# A nanobody on the surface of a DUF4286 protein

The surface covered by this nanobody comprised two helices, a strand edge and adjoining loops of a DUF4286 domain-containing protein from Bacteroidota. Nonpolar side chains lay there among glutamates.

Target: MILYNVTTSLDPEIEEQWVSFMRDTHIPEVMATGFFIKSQLCRLLNEEDNGVTYAAQYYCVSLNQLEEYQEVAAPALREAVEKHFSGRYASFRTMLEIVE

Starting binder: EVQLVESGGGLVQPGGSLRLSCAASGFTISDYLSSWVRQAPGKGLEWIGRITESGSTNYNPSLKSLVTISRDNSKNTLYLQMNSLRAEDTATYYCARLDFIRPPGSSRPYLDTIYWGQGTTVTVSS

Predicted complex (target, then binder):
Amino acid sequence: MILYNVTTSLDPEIEEQWVSFMRDTHIPEVMATGFFIKSQLCRLLNEEDNGVTYAAQYYCVSLNQLEEYQEVAAPALREAVEKHFSGRYASFRTMLEIVE
Amino acid sequence: EVQLVESGGGLVQPGGSLRLSCAASGFTISDYLSSWVRQAPGKGLEWIGRITESGSTNYNPSLKSLVTISRDNSKNTLYLQMNSLRAEDTATYYCARLDFIRPPGSSRPYLDTIYWGQGTTVTVSS
Repeated sequence: MILYNVTTSLDPEIEEQWVSFMRDTHIPEVMATGFFIKSQLCRLLNEEDNGVTYAAQYYCVSLNQLEEYQEVAAPALREAVEKHFSGRYASFRTMLEIVE
Repeated sequence: EVQLVESGGGLVQPGGSLRLSCAASGFTISDYLSSWVRQAPGKGLEWIGRITESGSTNYNPSLKSLVTISRDNSKNTLYLQMNSLRAEDTATYYCARLDFIRPPGSSRPYLDTIYWGQGTTVTVSS
């Protein structure tokens, strides 16, 4: 099982708008593609300076499925985020293998 | 106008079965890939499965033995059959149409647009 983790640092002024977009539009669209079987949105706690950071987490059955997602679906979905929030966020992506 | 309308939700007892419907209008259901997704109260989204234009199905491995997706082209309707229902299956269930397009010069399709239904709620409770 692969955990695709997207950590996003936000301009604090857009937090509410970004969370609503993620919850109501973006995460549903990612999930509808069928490349991920489960999702969750987490807020980073205990930041040093009142930073606003979230982790969007997606579960994928294999690395091959995640690679296919990156090719056929991710460009449109990333572009949608950029259209709404250009210049107001930065994302960092990690791929984790679940060893349990 | 493209519309998807889910129905068939309601209260069901544990161990029961339920068939949800997704009625399509403004397009032909068999021309597009369709997915079922659910969300339990206070939980993240869970993908249930999909059906392709040709009728091939693919399922979430944890749900594969409990669910079946089918399509009736004469009624322009997608179905989700669920069996052996448990309290953890309480959720709002959504169908979605996925539009993949092939841009000029591209050898593979890309996701363009997703259309959603409004959802239908299933409650599994004794």

Numbering is sequential along each chain and follows no antibody scheme. Initially, the binder's framework L45 and W47 made backbone hydrogen bonds with target S39 and I37, while its CDR3 loop met the helices. Nothing was assayed: all structures and binding effects were computed. Each variant was built on, and compared with, the incumbent, the best design so far.

## I29F, S107K and P109K

I29 in CDR1 and S107 in CDR3 had no steady target contact, and P109 grazed target V72. With these mutations, the binder was predicted to bind more tightly and became the incumbent.

The new side chains added no contacts, but binder F100 now met target V72, and binder R50 lost its hydrogen bond to target T33. The lysines may have suited the acidic surface.

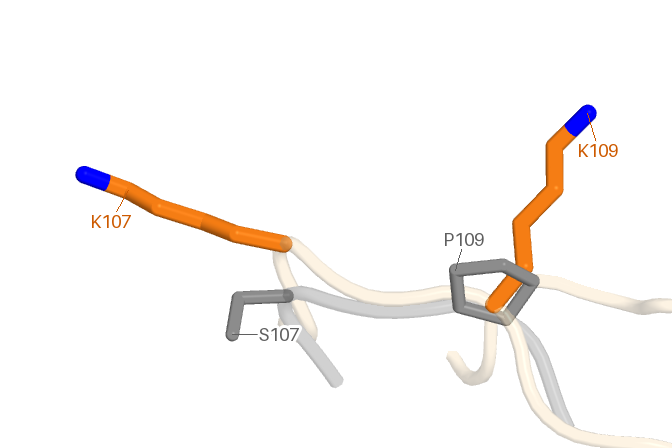
P109K and S107K, old side chains gray and new orange, with no target residue (blue elsewhere) close enough to draw. In every panel, a dashed line is a polar contact in that particular model; the description keeps to bonds found in a majority of the models.

## S34M, P103L and D112F

S34 in CDR1 and P103 and D112 in CDR3 lacked lasting target contacts. This variant was predicted to bind far worse.

L103 reached target P75, and F112 reached A76 and A80. Binder F100, R108 and L111 each lost a contact, perhaps outweighing those gains.

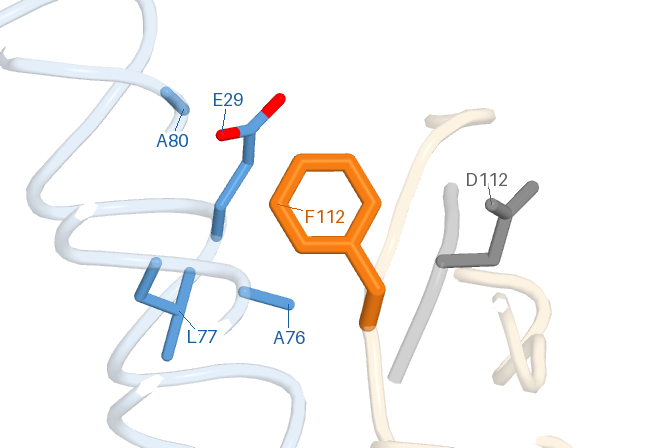
D112F beside target E29, A76, L77 and A80, the old binder laid onto the new pose.

## F100I, L111V and I114N

In CDR3, F100 touched target V72, and I114 touched target E29 and A32. L111 hydrogen-bonded to the V72 backbone and rested against target A73 and L77. Following these mutations, modelled binding was much weaker.

No reliable pose emerged. The shorter valine may have fitted poorly, but its effect was not isolated.

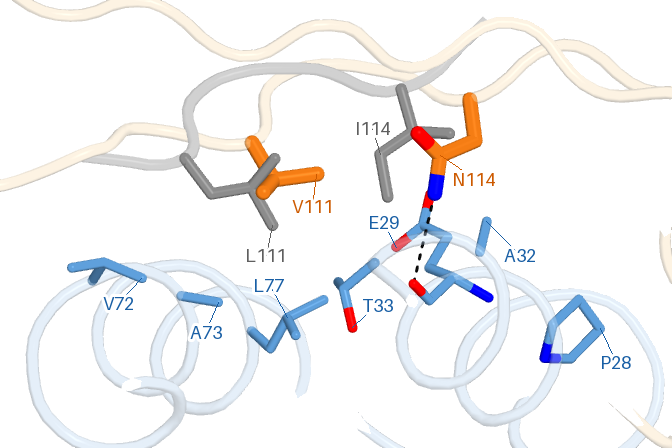
L111V and I114N with target E29, A32, V72, A73 and L77.

## P103L and D112F

Neither original CDR3 residue engaged the target steadily. Carrying this pair, the binder formed a far weaker predicted interaction than the incumbent.

Its placement was uncertain, leaving no contacts to interpret.

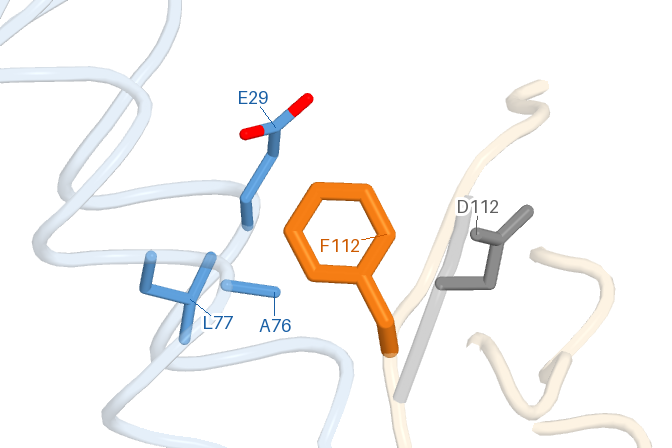
D112F near target E29, A76 and L77, the variant laid onto the earlier pose.

## A96S, L98T and Y110F

In CDR3, A96 brushed target A32, L98 covered A32 and T33, and Y110 lay against E71 and V72. The computed consequence was greatly weakened binding.

No dependable pose was found. Serine and threonine may have been too polar for the patch around target A32.

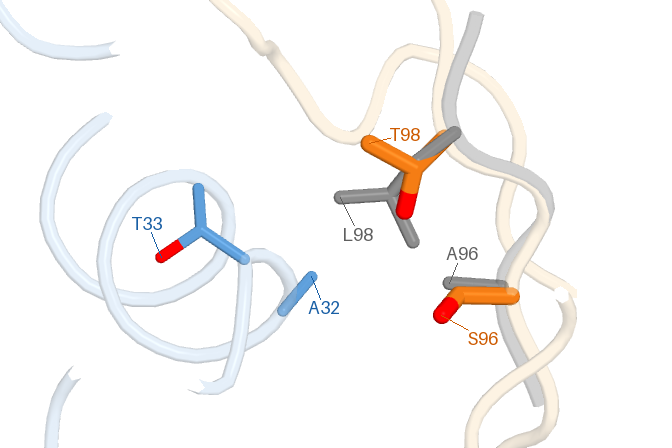
L98T and A96S near target A32 and T33, the variant laid onto the earlier pose.

## S34M and D112F

S34 and D112 had no regular partners on the target. With both replaced, the binder was predicted to bind more loosely.

Neither new side chain engaged, although binder R50 regained its bond to target T33. The contacts did not explain the loss.

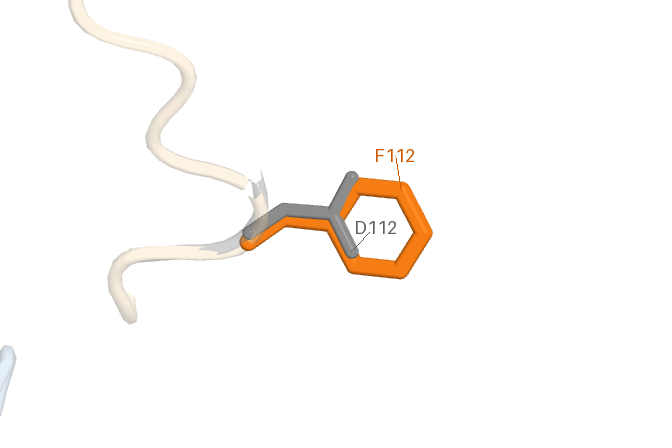
D112F, with no target residue in drawing range.

## F100Y and D112F

F100 rested on target V72, while D112 held no contact. This variant bound far worse in the model.

Y100 kept that contact and F112 only skimmed target A76. Binder P61 and I114 lost their packing on target V61 and A32, respectively, suggesting a poorer overall fit.

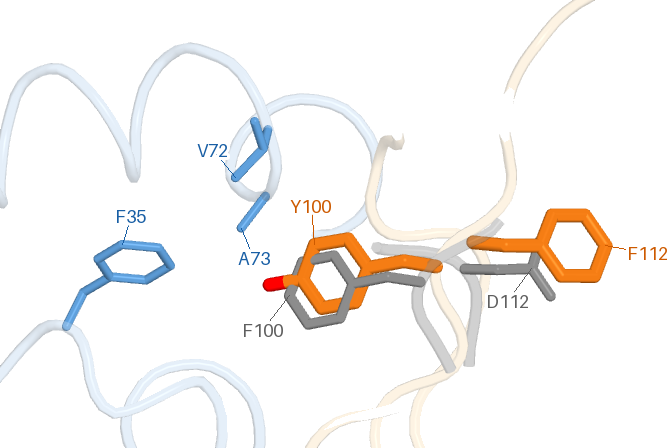
F100Y and D112F with target F35, V72 and A73.

## S54E and K109P

S54 in CDR2 had no steady partner, and K109 grazed target V72. Following these mutations, predicted binding was much weaker.

Contacts were unchanged. Both mutations made the binder more negative, plausibly a disadvantage against a glutamate-rich surface.

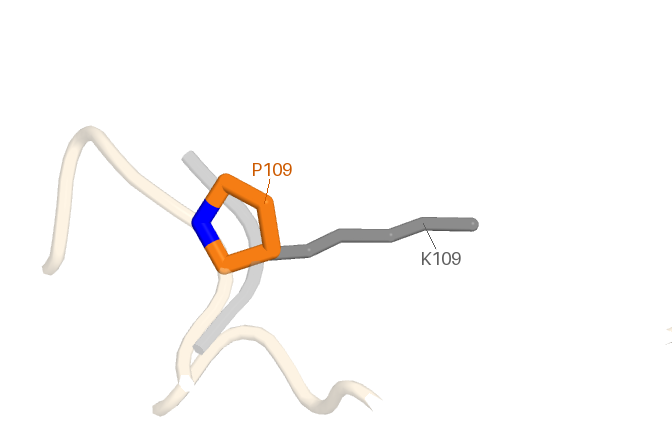
K109P, with no target residue near enough to show.

## L111M and I114K

L111 engaged target V72, A73 and L77, while I114 met E29 and A32 on the other helix. Carrying these mutations, the binder formed a far weaker computed interaction.

The pose was unresolved. Flexible methionine may have replaced leucine poorly, though the lysine could equally have been responsible.

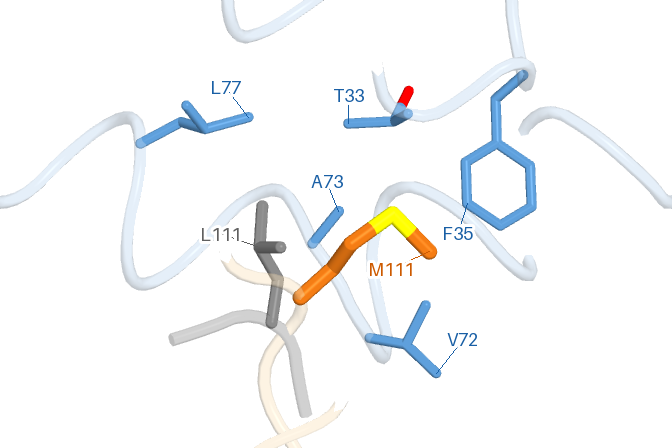
L111M among target T33, F35, V72, A73 and L77.

## F29I and S106R

Neither F29, here returned to isoleucine, nor S106 in CDR3 contacted the target steadily. The predicted consequence was strengthened binding, and this variant became the incumbent, retaining K107 and K109.

Neither new residue made a steady contact, but binder R50 recovered its bond to the target T33 backbone. Added positive charge may again have helped.

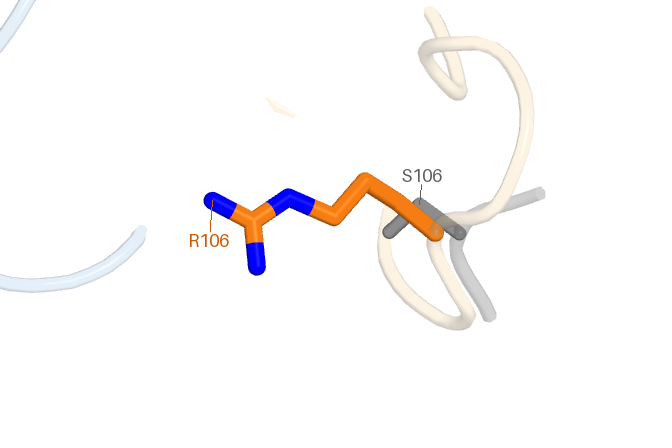
S106R, with no target residue close enough to draw.

## S35V and Y110K

S35 in CDR1 hydrogen-bonded to the target A32 backbone. Y110 hydrogen-bonded to target E71 and lay against it and V72. With these mutations, the binder was expected to bind far more loosely.

V35 touched A32 but lacked a hydroxyl to bond with it, and K110 bonded to the E71 backbone without replacing the ring's packing. Either loss could have mattered, as could binder R50's release of target T33.

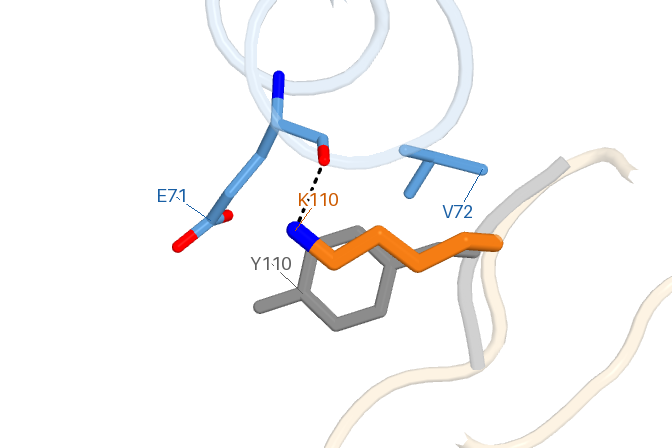
Y110K beside target E71 and V72.

## S34M, P103L and D112F with R106 present

The three original residues still lacked steady target contacts. This variant was predicted to bind far worse.

None of the replacements engaged, and binder R50 lost its bond to target T33. Removing proline may also have altered the loop's shape.

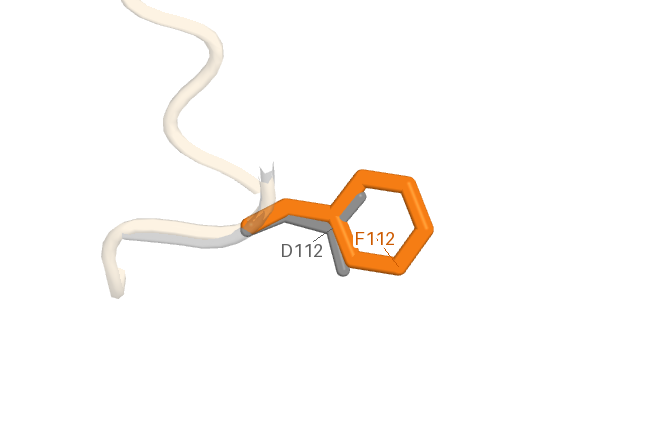
D112F, with no target residue near enough to appear.

## A96K and R108H

A96 brushed target A32, while R108 in CDR3 formed a salt bridge with target E68 and leaned on E71. Following these mutations, computed binding was much weaker.

No trustworthy pose resulted. Lysine may have crowded a small site, and histidine, mostly neutral, would be a poor salt-bridge partner.

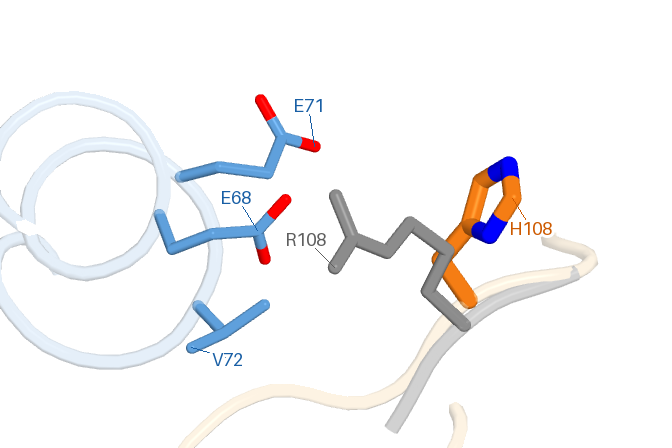
R108H near target E68, E71 and V72, the variant laid onto the earlier pose.

## R50Y and R108K

R50 in CDR2 bonded to the target T33 backbone, and R108 engaged E68 and E71. Carrying both mutations, the binder formed a weaker predicted interaction.

K108 made salt bridges with both glutamates, but Y50 merely grazed target T33 and G34, and binder F100 left target V72. Keeping the charge at 108 apparently could not compensate.

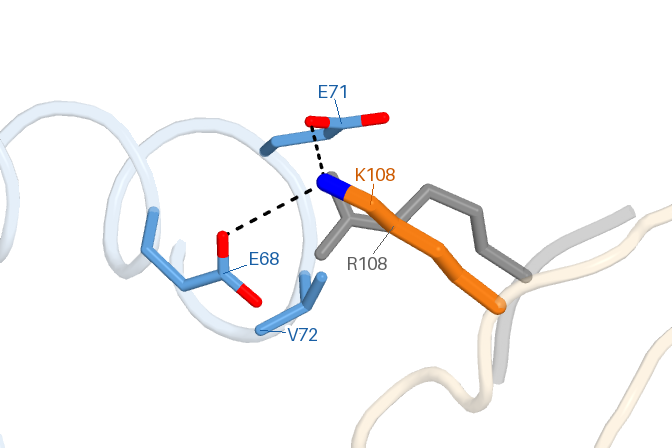
R108K beside target E68, E71 and V72.

## P103L and K109P

P103 had no lasting partner, and K109 lightly touched target V72. The modelled consequence was greatly weakened binding.

Neither replacement added contacts. Target E71 gained a salt bridge with binder R108 but lost its hydrogen bond and packing with binder Y110. Relocating a proline and removing a charge may both have cost.

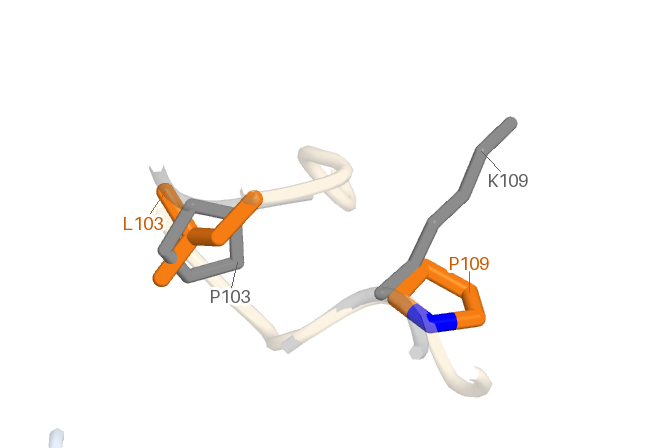
K109P and P103L, with no target residue in drawing range.

## F100Y, P103L and D112F

Of these CDR3 residues, only F100 touched the target, at V72. With all three replaced, the binder was predicted to bind about as tightly as the incumbent, which stayed.

L103 covered target P75, A76 and E79, and F112 settled against E29, A76, L77 and A80. However, Y100 made no steady contact, and binder R108 and Y110 released target E68 and E71, respectively. Gains and losses seemingly balanced.

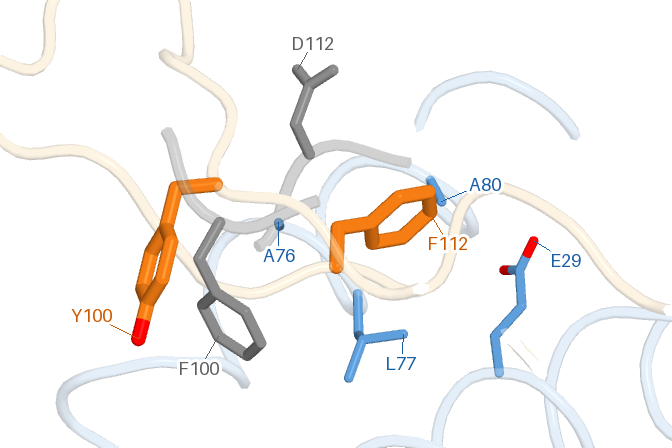
D112F and F100Y with target E29, A76, L77 and A80, the old binder laid onto the new pose.

## D112F and I114T

D112 had no steady partner, while I114 lay against target E29 and A32. This variant was predicted to bind better and became the incumbent.

F112 spanned both helices at target E29, A76, L77 and A80, while T114 made no lasting contact. Binder I101 and P103 gained packing on target A76, although binder F100, R108 and Y110 each lost a contact. The smaller threonine may have let the ring settle onto this largely nonpolar patch, but neither mutation was tried alone.

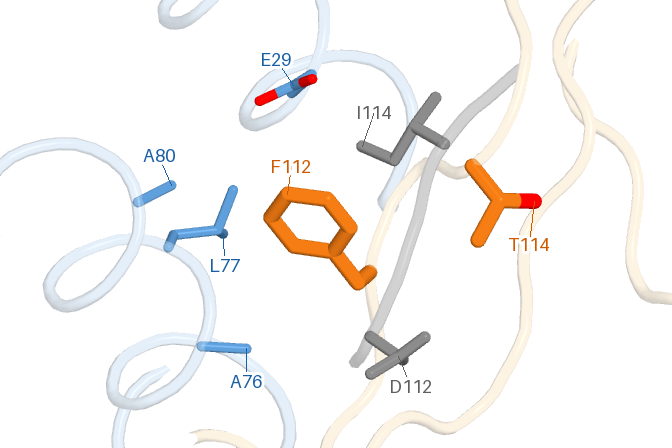
D112F and I114T with target E29, A76, L77 and A80, the old binder laid onto the new pose.

## P104N and R108T

In the incumbent's CDR3, P104 only brushed target E79, and R108 only brushed E71. Following these mutations, predicted binding was much weaker.

T108 hydrogen-bonded to E71 and packed against it, but N104 found no partner, and binder I101 and P103 left target A76. A looser loop or reduced positive charge could explain the decline.

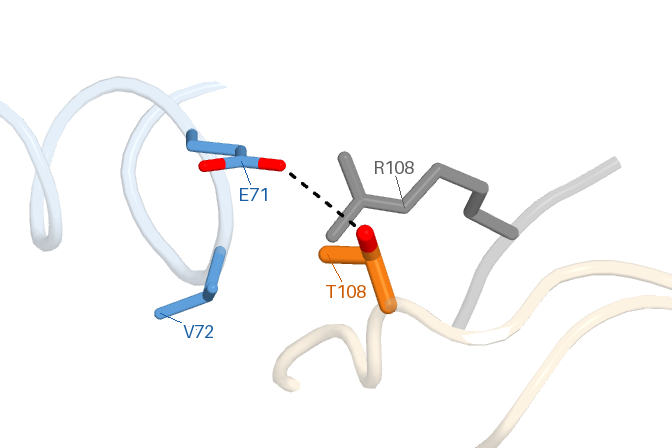
R108T beside target E71 and V72, the old binder laid onto the new pose.

## The resulting design

The best design carried S106R, S107K, P109K, D112F and I114T. Its interface was confidently modelled, and it was predicted to bind far better than the starting binder.

Final binder: EVQLVESGGGLVQPGGSLRLSCAASGFTISDYLSSWVRQAPGKGLEWIGRITESGSTNYNPSLKSLVTISRDNSKNTLYLQMNSLRAEDTATYYCARLDFIRPPGRKRKYLFTTYWGQGTTVTVSS

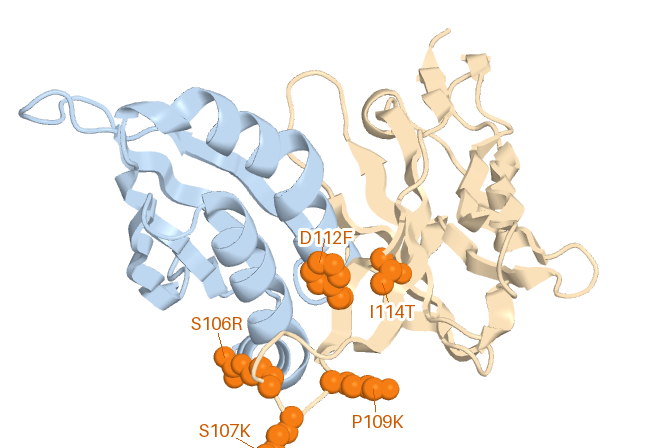
The final complex, target pale blue and binder pale orange, with side chains that differ from the start as orange spheres.

## What this target wants from a binder

The favored designs all retained framework L45 and W47 along the target strand and W116 against target P28 and A32, though these were never varied. The predictions also favored keeping the binder's hydrogen-bonding S35, small A96, nonpolar L98 and L111, and aromatic Y110. Phenylalanine at binder position 112 could bridge the helices, but improved predicted binding only alongside threonine at 114.

Positive side chains across binder positions 106 to 109 were favored even with little direct contact, probably because of the target's glutamates. The predictions argued against removing that charge, replacing binder L111, or exchanging the loop prolines P103 and P104. Because mutations always came in groups, these preferences remain inferences about combinations.